# Designing a nanobody against a MarR family regulator

The target is a MarR family transcriptional regulator from Gammaproteobacteria.

Target sequence: MKTLNPRGKTLVELWLASERLSARIDHSLGAVHGIGYVEFMVLYQLASSPDQRMRRVDLASAIGRTASGVTRLLKPMEKIGLVERDVSERDARVSLVALTRTGRSRLDEALTTVNELGARLTNALGDSQLDSAAAALAILRD

Starting nanobody, numbered sequentially along the chain: QVQLQESGGGLVQAGGSLRLSCAASGSNVRNVEMGWYRQAPGKQREFVAISGPYIIIYAGSVKGRFTISRDNAKNTVYLQMNSLEPEDTAVYYCNVRIYGRSYWGQGTQVTVSA

In silico complex, binder last:
């Protein structure tokens, strides 16, 4: 009889924790800022890129979505002015998504909520545990 | 392709200081998250410090002793390490996150003798 080993159990726990934490974050961001967690992640990725813009395919990969899924996500964000379409100066066929000033402002406001949630949702963890988790997650995401 | 070159490691006595550098090439690092991790022999890699447009945080074990900084003109991130202790002995790795992808340096050895 095969049983779940400790490393396999860790993957199960990661999925369960991720689902529960993401649902709480998504709810709070929606209630306070009118954006969900995936919209927050779009803004964060753009703001953390060299020119606050990314190719659509790179953005899709960065947030774990398909190209069509990102397109559907971006349309309402563009409509309310959080992001905008841009083209590469070197190659007009390259489609870029750029962070707007309004999108930057919304991200700045949302960061306060994420920090407050982080404090509450991880309050049972000590600094050493958080540091070890940060390193482990950085490895696993590659 | 992004490449990272760490330098500044070495042997130092307890109480001493070192400054690590990580120079990036292949992309500018304006606005990107850059940071330091370390791994002691027989231990797991651990977080040390990270700098970005919305973040400057330190691991609890180094807070107050280590300072991360960056020079965007030189495409470089630094780790100033003061009041070094034998427990700080490790290979120190630079990490950069660009367009959602992580890039790691080869590491530089820091050894703190009693």
């Amino acid at each position: 009889m095969k049983t779940l080993n400790p490393r396999g159990k860790t993957l199960v726990e990661l999925w369960l924790a991720s689902e529960r934490l993401s649902a709480r974050i998504d709810h709070s961001l929606g209630a306070v800022h009118g954006i969900g967690y995936v919209e927050f992640m779009v803004l964060y990725q753009l703001a953390s890129s060299p020119d606050q813009r990314m190719r659509r395919v790179d953005l899709a990969s960065a947030i774990g979505r398909t190209a069509s899924g990102v397109t559907r996500l971006l349309k309402p964000m563009e409509k309310i002015g959080l992001v905008e379409r841009d083209v590469s100066e070197r190659d007009a066929r390259v489609s870029l998504v750029a962070l707007t000033r309004t999108g930057r402002s919304r991200l700045d406001e949302a960061l306060t909520t994420v920090n407050e949630l982080g404090a509450r949702l991880t309050n049972a963890l000590g600094d050493s545990q958080l540091d070890s988790a940060a390193a482990a997650l950085a490895i696993l995401r590659d | 392709q992004v490449q990272l070159q760490e330098s500044g490691g070495g042997l130092v006595q307890a109480g001493g200081s070192l400054r690590l550098s990580c120079a990036a090439s292949g992309s500018n690092v304006r606005n990107v998250e850059m940071g330091w991790y370390r791994q002691a022999p027989g231990k797991q890699r651990e977080f040390v410090a990270i700098s970005g447009p919305y973040i400057i945080i330190y691991a609890g074990s180094v807070k107050g002793r280590f300072t991360i900084s960056r020079d965007n003109a030189k495409n470089t991130v630094y780790l100033q390490m003061n009041s070094l202790e034998p427990e700080d002995t490790a290979v120190y790795y630079c990490n950069v996150r660009i367009y959602g992808r992580s890039y790691w340096g080869q590491g530089t050895q820091v050894t703190v003798s009693a």

Every structure and binding outcome here is computed by modelling the interface, and none is measured.

## Tyr54Phe and Gly100Leu

The binder's Tyr54, in CDR2, rests against target Ala47, Arg104, Leu107 and Leu111 and hydrogen-bonds to Arg104 and Asp108. Gly100, in CDR3, grazes target Gln45 and Ala62.

This variant is a poorer predicted binder than the start, which remains the current lead. Phe54 meets target Tyr44, Ala47 and Leu111 but has no hydroxyl for hydrogen bonding, while Leu100 reaches target Ser61. Either swap could be responsible.

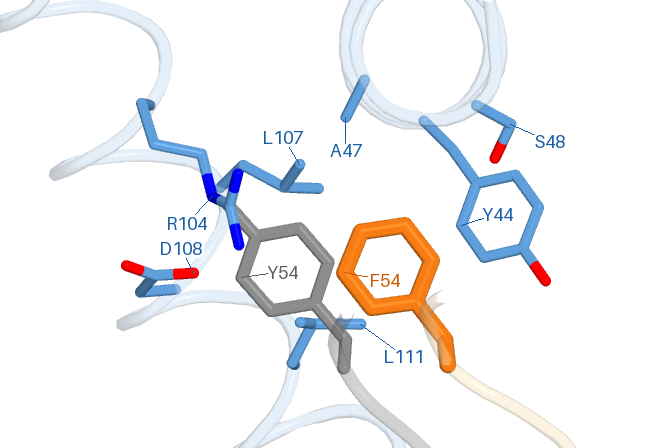
Tyr54Phe near target Tyr44, Arg104 and Asp108, with the old side chain gray, the new one orange and target residues blue. Throughout, dashed lines are the polar contacts of just the one model drawn; some don't hold up in repeat predictions, and the text doesn't count them.

## Tyr54Leu and Tyr99Ser

Tyr54 loses its ring, as does Tyr99, which lies in CDR3 against target Ser49, Pro50 and Met54.

Predicted binding is poorer, and the start stays. Leu54 contacts only target Tyr44, and Ser99 only target Asp58. The smaller side chains probably leave too much surface uncovered.

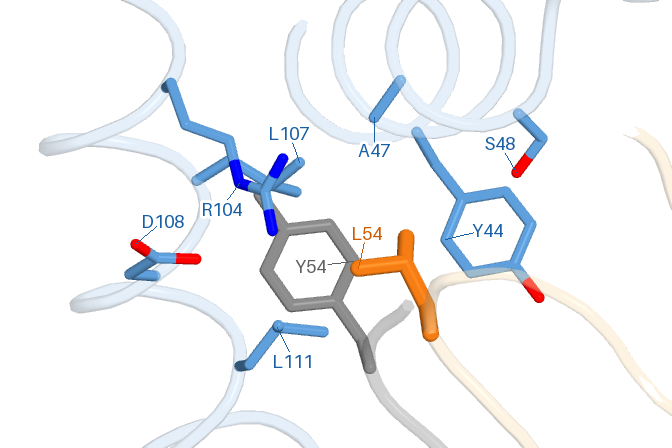
Tyr54Leu near target Tyr44, Ala47 and Leu111.

## Ala59Asn and Ser102Tyr

Ala59, in CDR2, brushes target Asp131, and Ser102, in CDR3, hydrogen-bonds to target Asp142.

The pair makes a far poorer predicted binder and is dropped. Asn59 remains peripheral, while Tyr102 trades Asp142 for packing and a hydrogen bond with target Arg141. The binder's Arg30 also loses its salt bridge to target Asp51. A bulky ring may fit badly at 102.

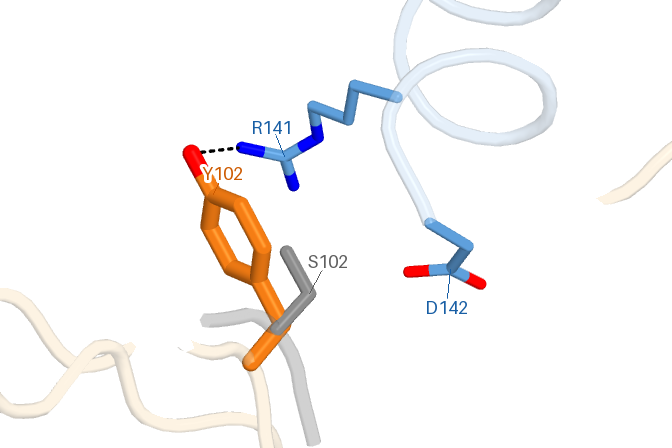
Ser102Tyr beside target Arg141 and Asp142.

## Asn31His and Tyr99Arg

Asn31, in CDR1, skims target Ala47, Ser48, Ser49 and Gln52. Tyr99 covers the neighboring patch around target Pro50.

Predicted binding is far poorer, so neither swap stays. The model finds no reliable placement for the binder, leaving no contacts to explain the loss.

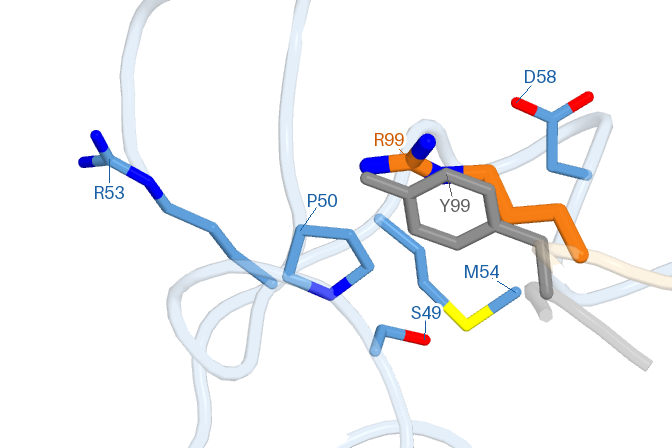
Tyr99Arg near target Ser49, Pro50 and Met54.

## Pro53Val and Tyr54Phe

Pro53, in CDR2, makes slight contact with target Ala47 and Ser48, next to the hydrogen-bonded Tyr54.

This is a better predicted binder and becomes the current lead. Val53 and the binder's Asn31 settle against target Ser48, and Phe54 spans target Tyr44, Ala47, Arg104, Leu107 and Leu111. Since Phe54 fared worse alongside Leu100, its partner seems to matter: replacing the rigid proline may help the loop seat the ring.

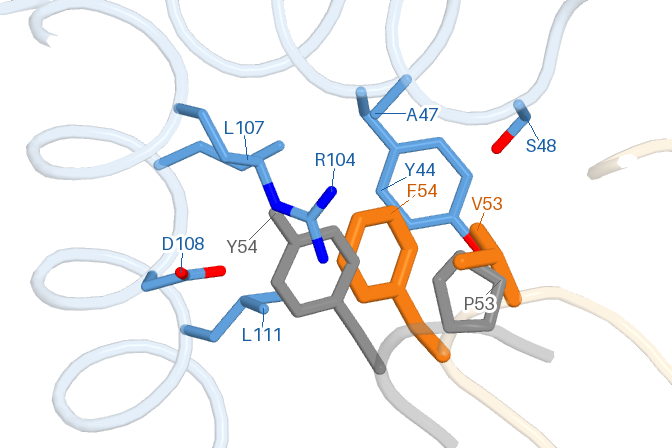
Pro53Val and Tyr54Phe near target Ser48, Tyr44 and Leu107.

## Ile57Arg and Arg97Gln

Ile57, in CDR2, grazes target Ala134. Arg97, in CDR3, forms a salt bridge with target Asp142 and hydrogen-bonds to the backbone of target Arg141, close to that residue's positive charge.

The result is a far poorer predicted binder, and the current lead holds. No dependable pose emerges, so the cause is unclear.

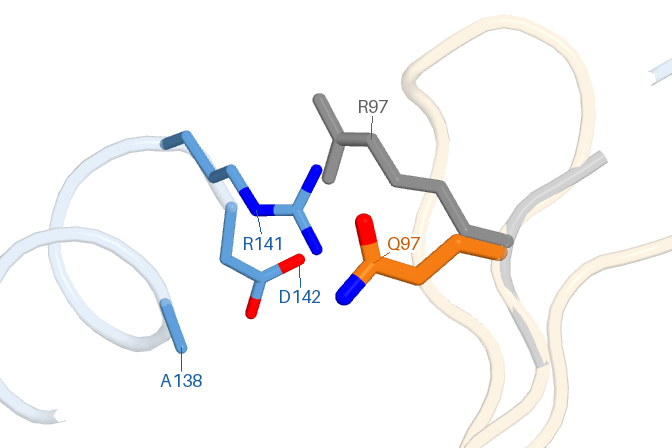
Arg97Gln overlaid on the earlier pose, near target Arg141 and Asp142.

## Ile57Arg and Tyr99Asn

The lightly engaged Ile57 changes along with Tyr99, which now touches target Ser49, Pro50, Met54 and Asp58.

This variant is also a far poorer predicted binder and is set aside. Arg57 gains a salt bridge to target Asp131, but Asn99 keeps only Met54 and Asp58, and the binder's Phe47 leaves target Ala138. Lost packing may contribute, though it hardly explains so large a drop.

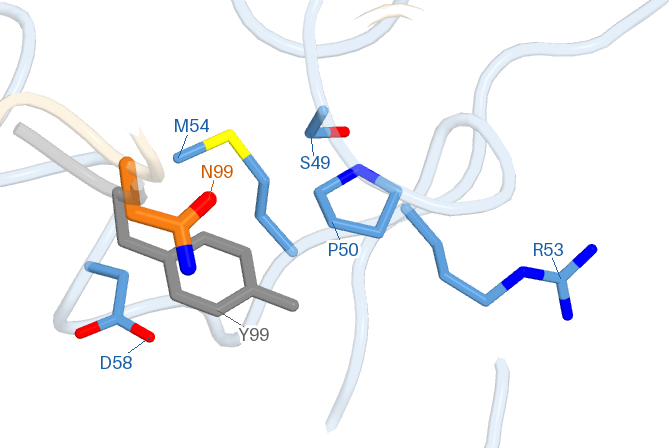
Tyr99Asn near target Pro50, Met54 and Asp58.

## Arg97Gln and Tyr99Asn

Both swaps lie in CDR3, where Arg97 faces target Arg141 and Asp142, and Tyr99 stretches from target Ser49 to Asp58.

Together they give a better predicted binder, the new current lead. The pose shifts: Gln97 hydrogen-bonds to Arg141, Asn99 contacts target Met54 and Asp58, and the binder's Glu33 leaves Arg141 to hydrogen-bond with target Tyr44. Relief of repulsion between the arginines plausibly helps, but each swap fared badly with Arg57, so the benefit appears to depend on context.

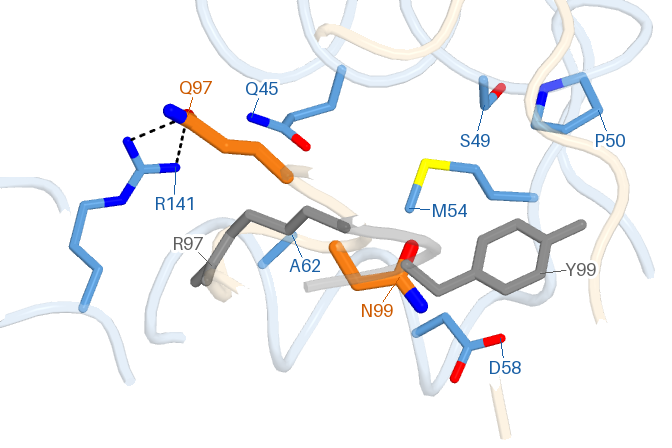
Arg97Gln and Tyr99Asn near target Arg141, Met54 and Asp58.

## Glu33Thr and Gly100Arg

Glu33, in CDR1, leans on and hydrogen-bonds to target Tyr44. The backbone of Gly100 bonds to target Arg141.

Predicted binding turns far poorer, and both swaps are discarded. The pose is uncertain. Threonine may be too short to reach Tyr44, or arginine may bring repulsion back near Arg141.

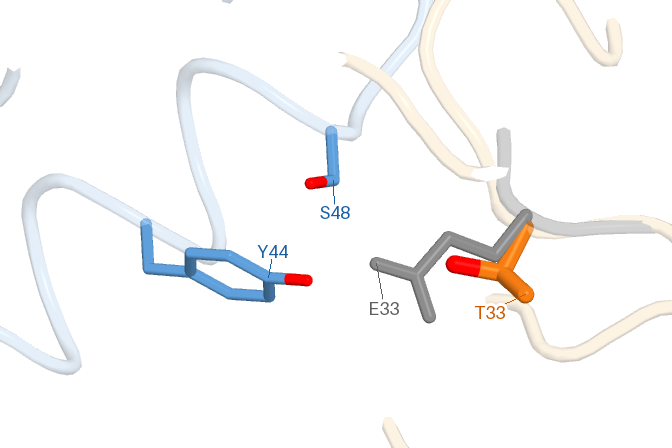
Glu33Thr overlaid on the earlier pose, beside target Tyr44 and Ser48.

## Phe54Ile and Ala59Ile

Phe54 fills the target patch bounded by Tyr44, Leu107 and Leu111, while Ala59 sits lightly against target Asp131.

A far poorer predicted binder results, leaving the current lead unchanged. No trustworthy pose is found. As with leucine, the loss of a flat ring at 54 is a likely contributor.

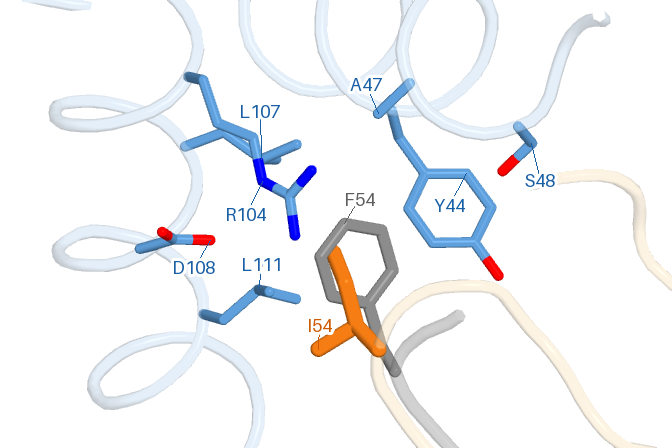
Phe54Ile near target Tyr44, Leu107 and Leu111.

## Val53Ala and Phe54Tyr

Val53 now only brushes target Ala47 and Arg104, while Phe54 lies against both and the nearby leucines.

Predicted binding is about the same, and the current lead is kept. Ala53 grazes Ala47. Tyr54 adds a hydrogen bond to target Asp108 but gives up target Tyr44 and Arg104, so gains and losses may cancel.

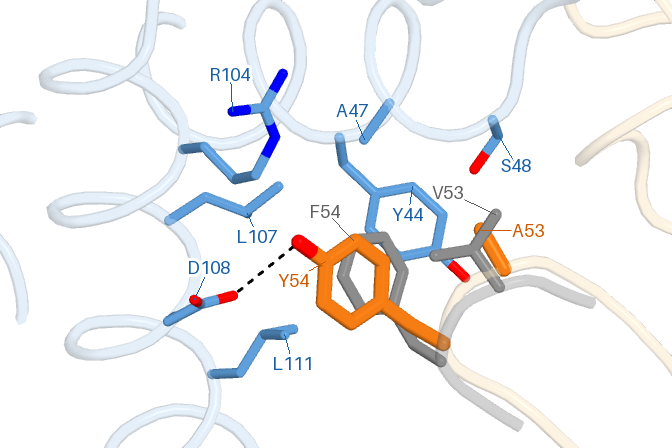
Val53Ala and Phe54Tyr near target Ala47, Leu107 and Asp108.

## Glu33Thr and Gln97Asp

Glu33 hydrogen-bonds to target Tyr44, and Gln97 to target Arg141.

This pair is a far poorer predicted binder and goes no further. Although aspartate could in principle attract Arg141, the model cannot place the binder with confidence. Thr33 recurs in a large loss, which casts suspicion on it without isolating it.

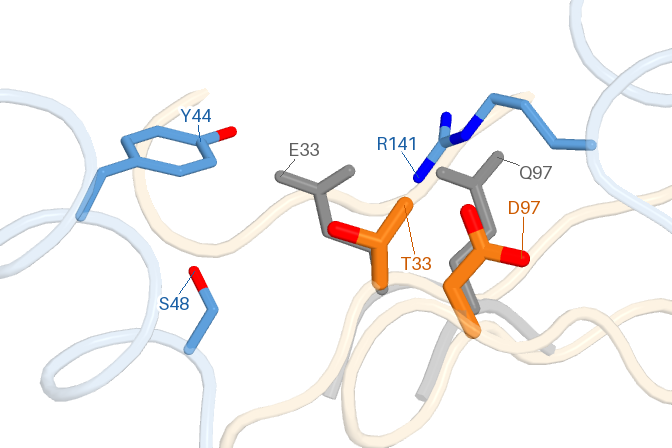
Glu33Thr and Gln97Asp overlaid on the earlier pose, near target Tyr44 and Arg141.

## Glu33Tyr and Phe54Asn

Glu33 and Phe54 both contact target Tyr44, and Phe54 also covers target Leu107 and Leu111.

The variant ranks as a far poorer predicted binder and is dropped. With no settled pose, the reason is conjecture: asparagine is small and polar for a leucine-rich patch, and Tyr33 may crowd Tyr44.

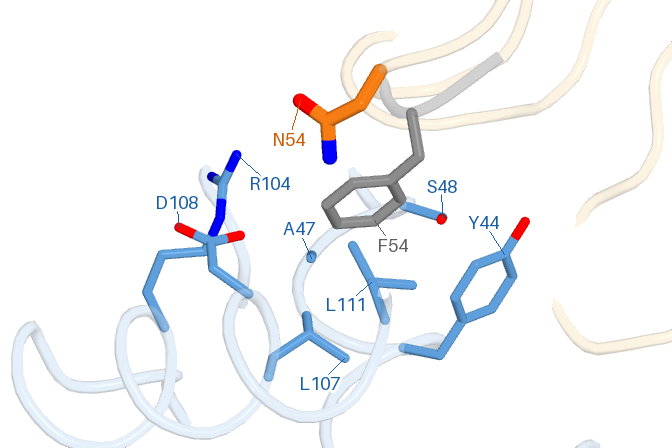
Phe54Asn overlaid on the earlier pose, near target Tyr44, Leu107 and Leu111.

## Arg30Ser and Ser102Ala

Arg30, in CDR1, skims target Ser49, Pro50 and Asp51. Ser102 hydrogen-bonds to the backbones of target Ala138 and Arg141.

Predicted binding is far poorer, so the current lead stands. Ser30 makes no lasting contact, Ala102 merely grazes target Asp142, and the binder's Asn28 and Asn31 lose their packing. Removing the serine hydroxyl may release an anchor, though the CDR1 swap could matter too.

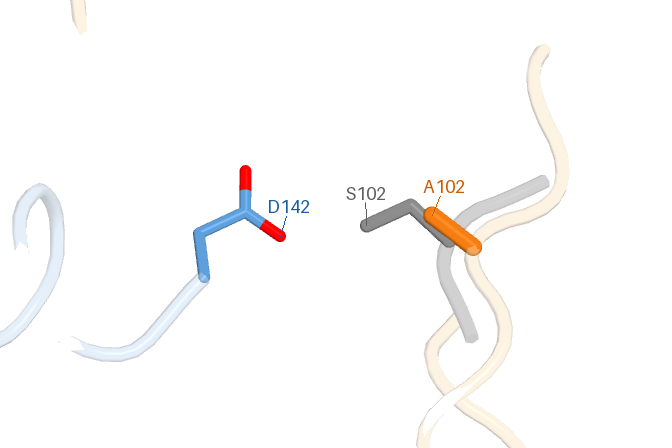
Ser102Ala beside target Asp142, with the old binder overlaid on the new pose.

## Phe54Tyr and Ile57Arg

Phe54 occupies its patch between target Tyr44 and Leu111, while Ile57 has no persistent target contact.

The combination is a better predicted binder and takes over as the current lead. Tyr54 keeps most of the packing and hydrogen-bonds to target Arg104 and Asp108. Arg57 forms a salt bridge with target Asp131 and bonds to the backbone of target Leu130. These polar contacts probably help, but Arg57 made that salt bridge in a much poorer variant, so the surrounding residues seem to matter.

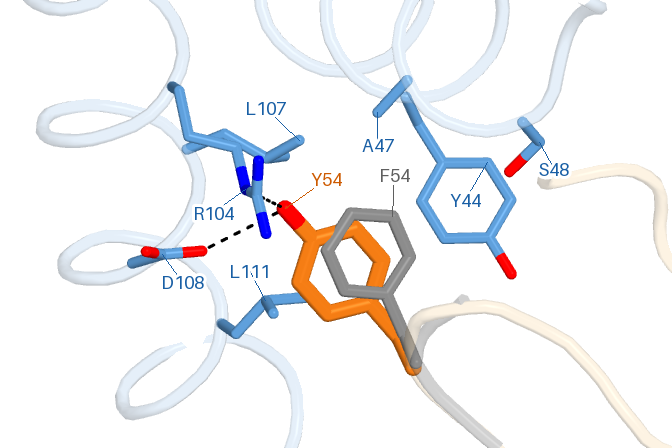
Phe54Tyr near target Arg104, Asp108 and Leu111.

## Ser27Pro and Asn31Asp

In CDR1, Ser27 brushes target Pro50, and Asn31 rests on target Ser48.

This is a far poorer predicted binder, and neither swap is kept. The pose shifts, with Pro27 out of steady contact and Asp31 only skimming Ser48 and Pro50. The binder's Val32 leaves Pro50, and Tyr54 loses target Leu107 and Asp108. A stiffer loop or the added charge may displace the binder.

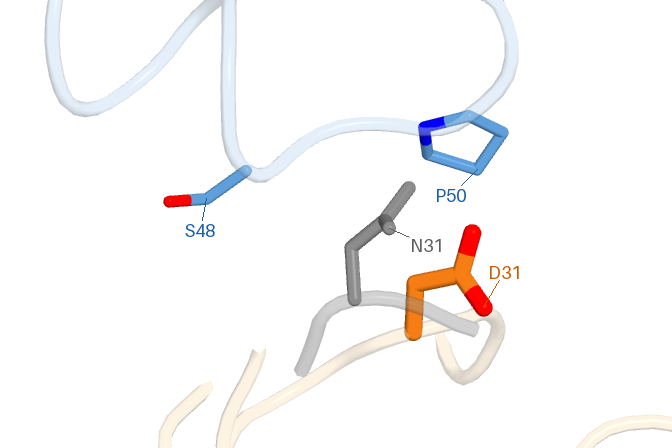
Asn31Asp near target Ser48 and Pro50, with the old binder overlaid on the new pose.

## The resulting design

The best design carries Pro53Val, Ile57Arg, Arg97Gln and Tyr99Asn, with Tyr54 restored. It is a far better predicted binder than the start, with a confidently modelled interface.

Final sequence: QVQLQESGGGLVQAGGSLRLSCAASGSNVRNVEMGWYRQAPGKQREFVAISGVYIIRYAGSVKGRFTISRDNAKNTVYLQMNSLEPEDTAVYYCNVQINGRSYWGQGTQVTVSA

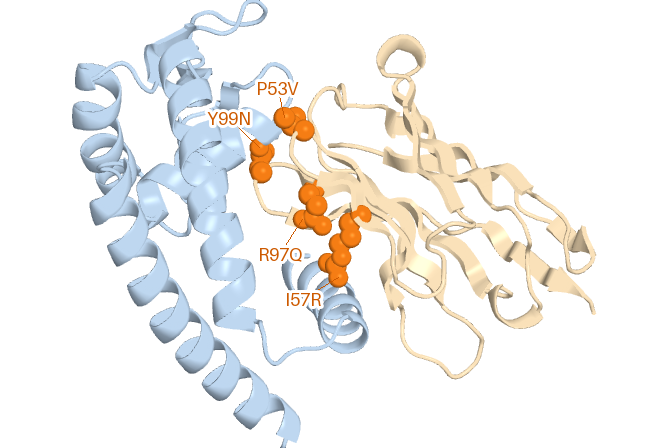
The whole final complex, with the target pale blue, the binder pale orange and the changed side chains as orange spheres.

## What this target wants

The predictions favor an aromatic ring at binder position 54, covering target Tyr44, Ala47, Leu107 and Leu111. Tyrosine can also bond to Arg104 and Asp108. In CDR1, they favor keeping Glu33 against target Tyr44, Asn31 against Ser48, and Asn28 and Val32 against Pro50.

Around target Arg141, they favor neutral, modestly sized residues: Gln97, Gly100 and Ser102. Asn99 suits target Met54 and Asp58 when paired with Gln97, and Arg57 suits target Asp131 once both are present alongside Tyr54. The binder's framework Tyr37, Phe47 and Trp104 cover the target helix from Asp131 to Ile139.

The predictions argue against nonaromatic residues at 54, replacing Glu33 or Ser102, and disturbing CDR1 near Asn31. All swaps came in pairs, so these preferences are inferences that depend on the rest of the design.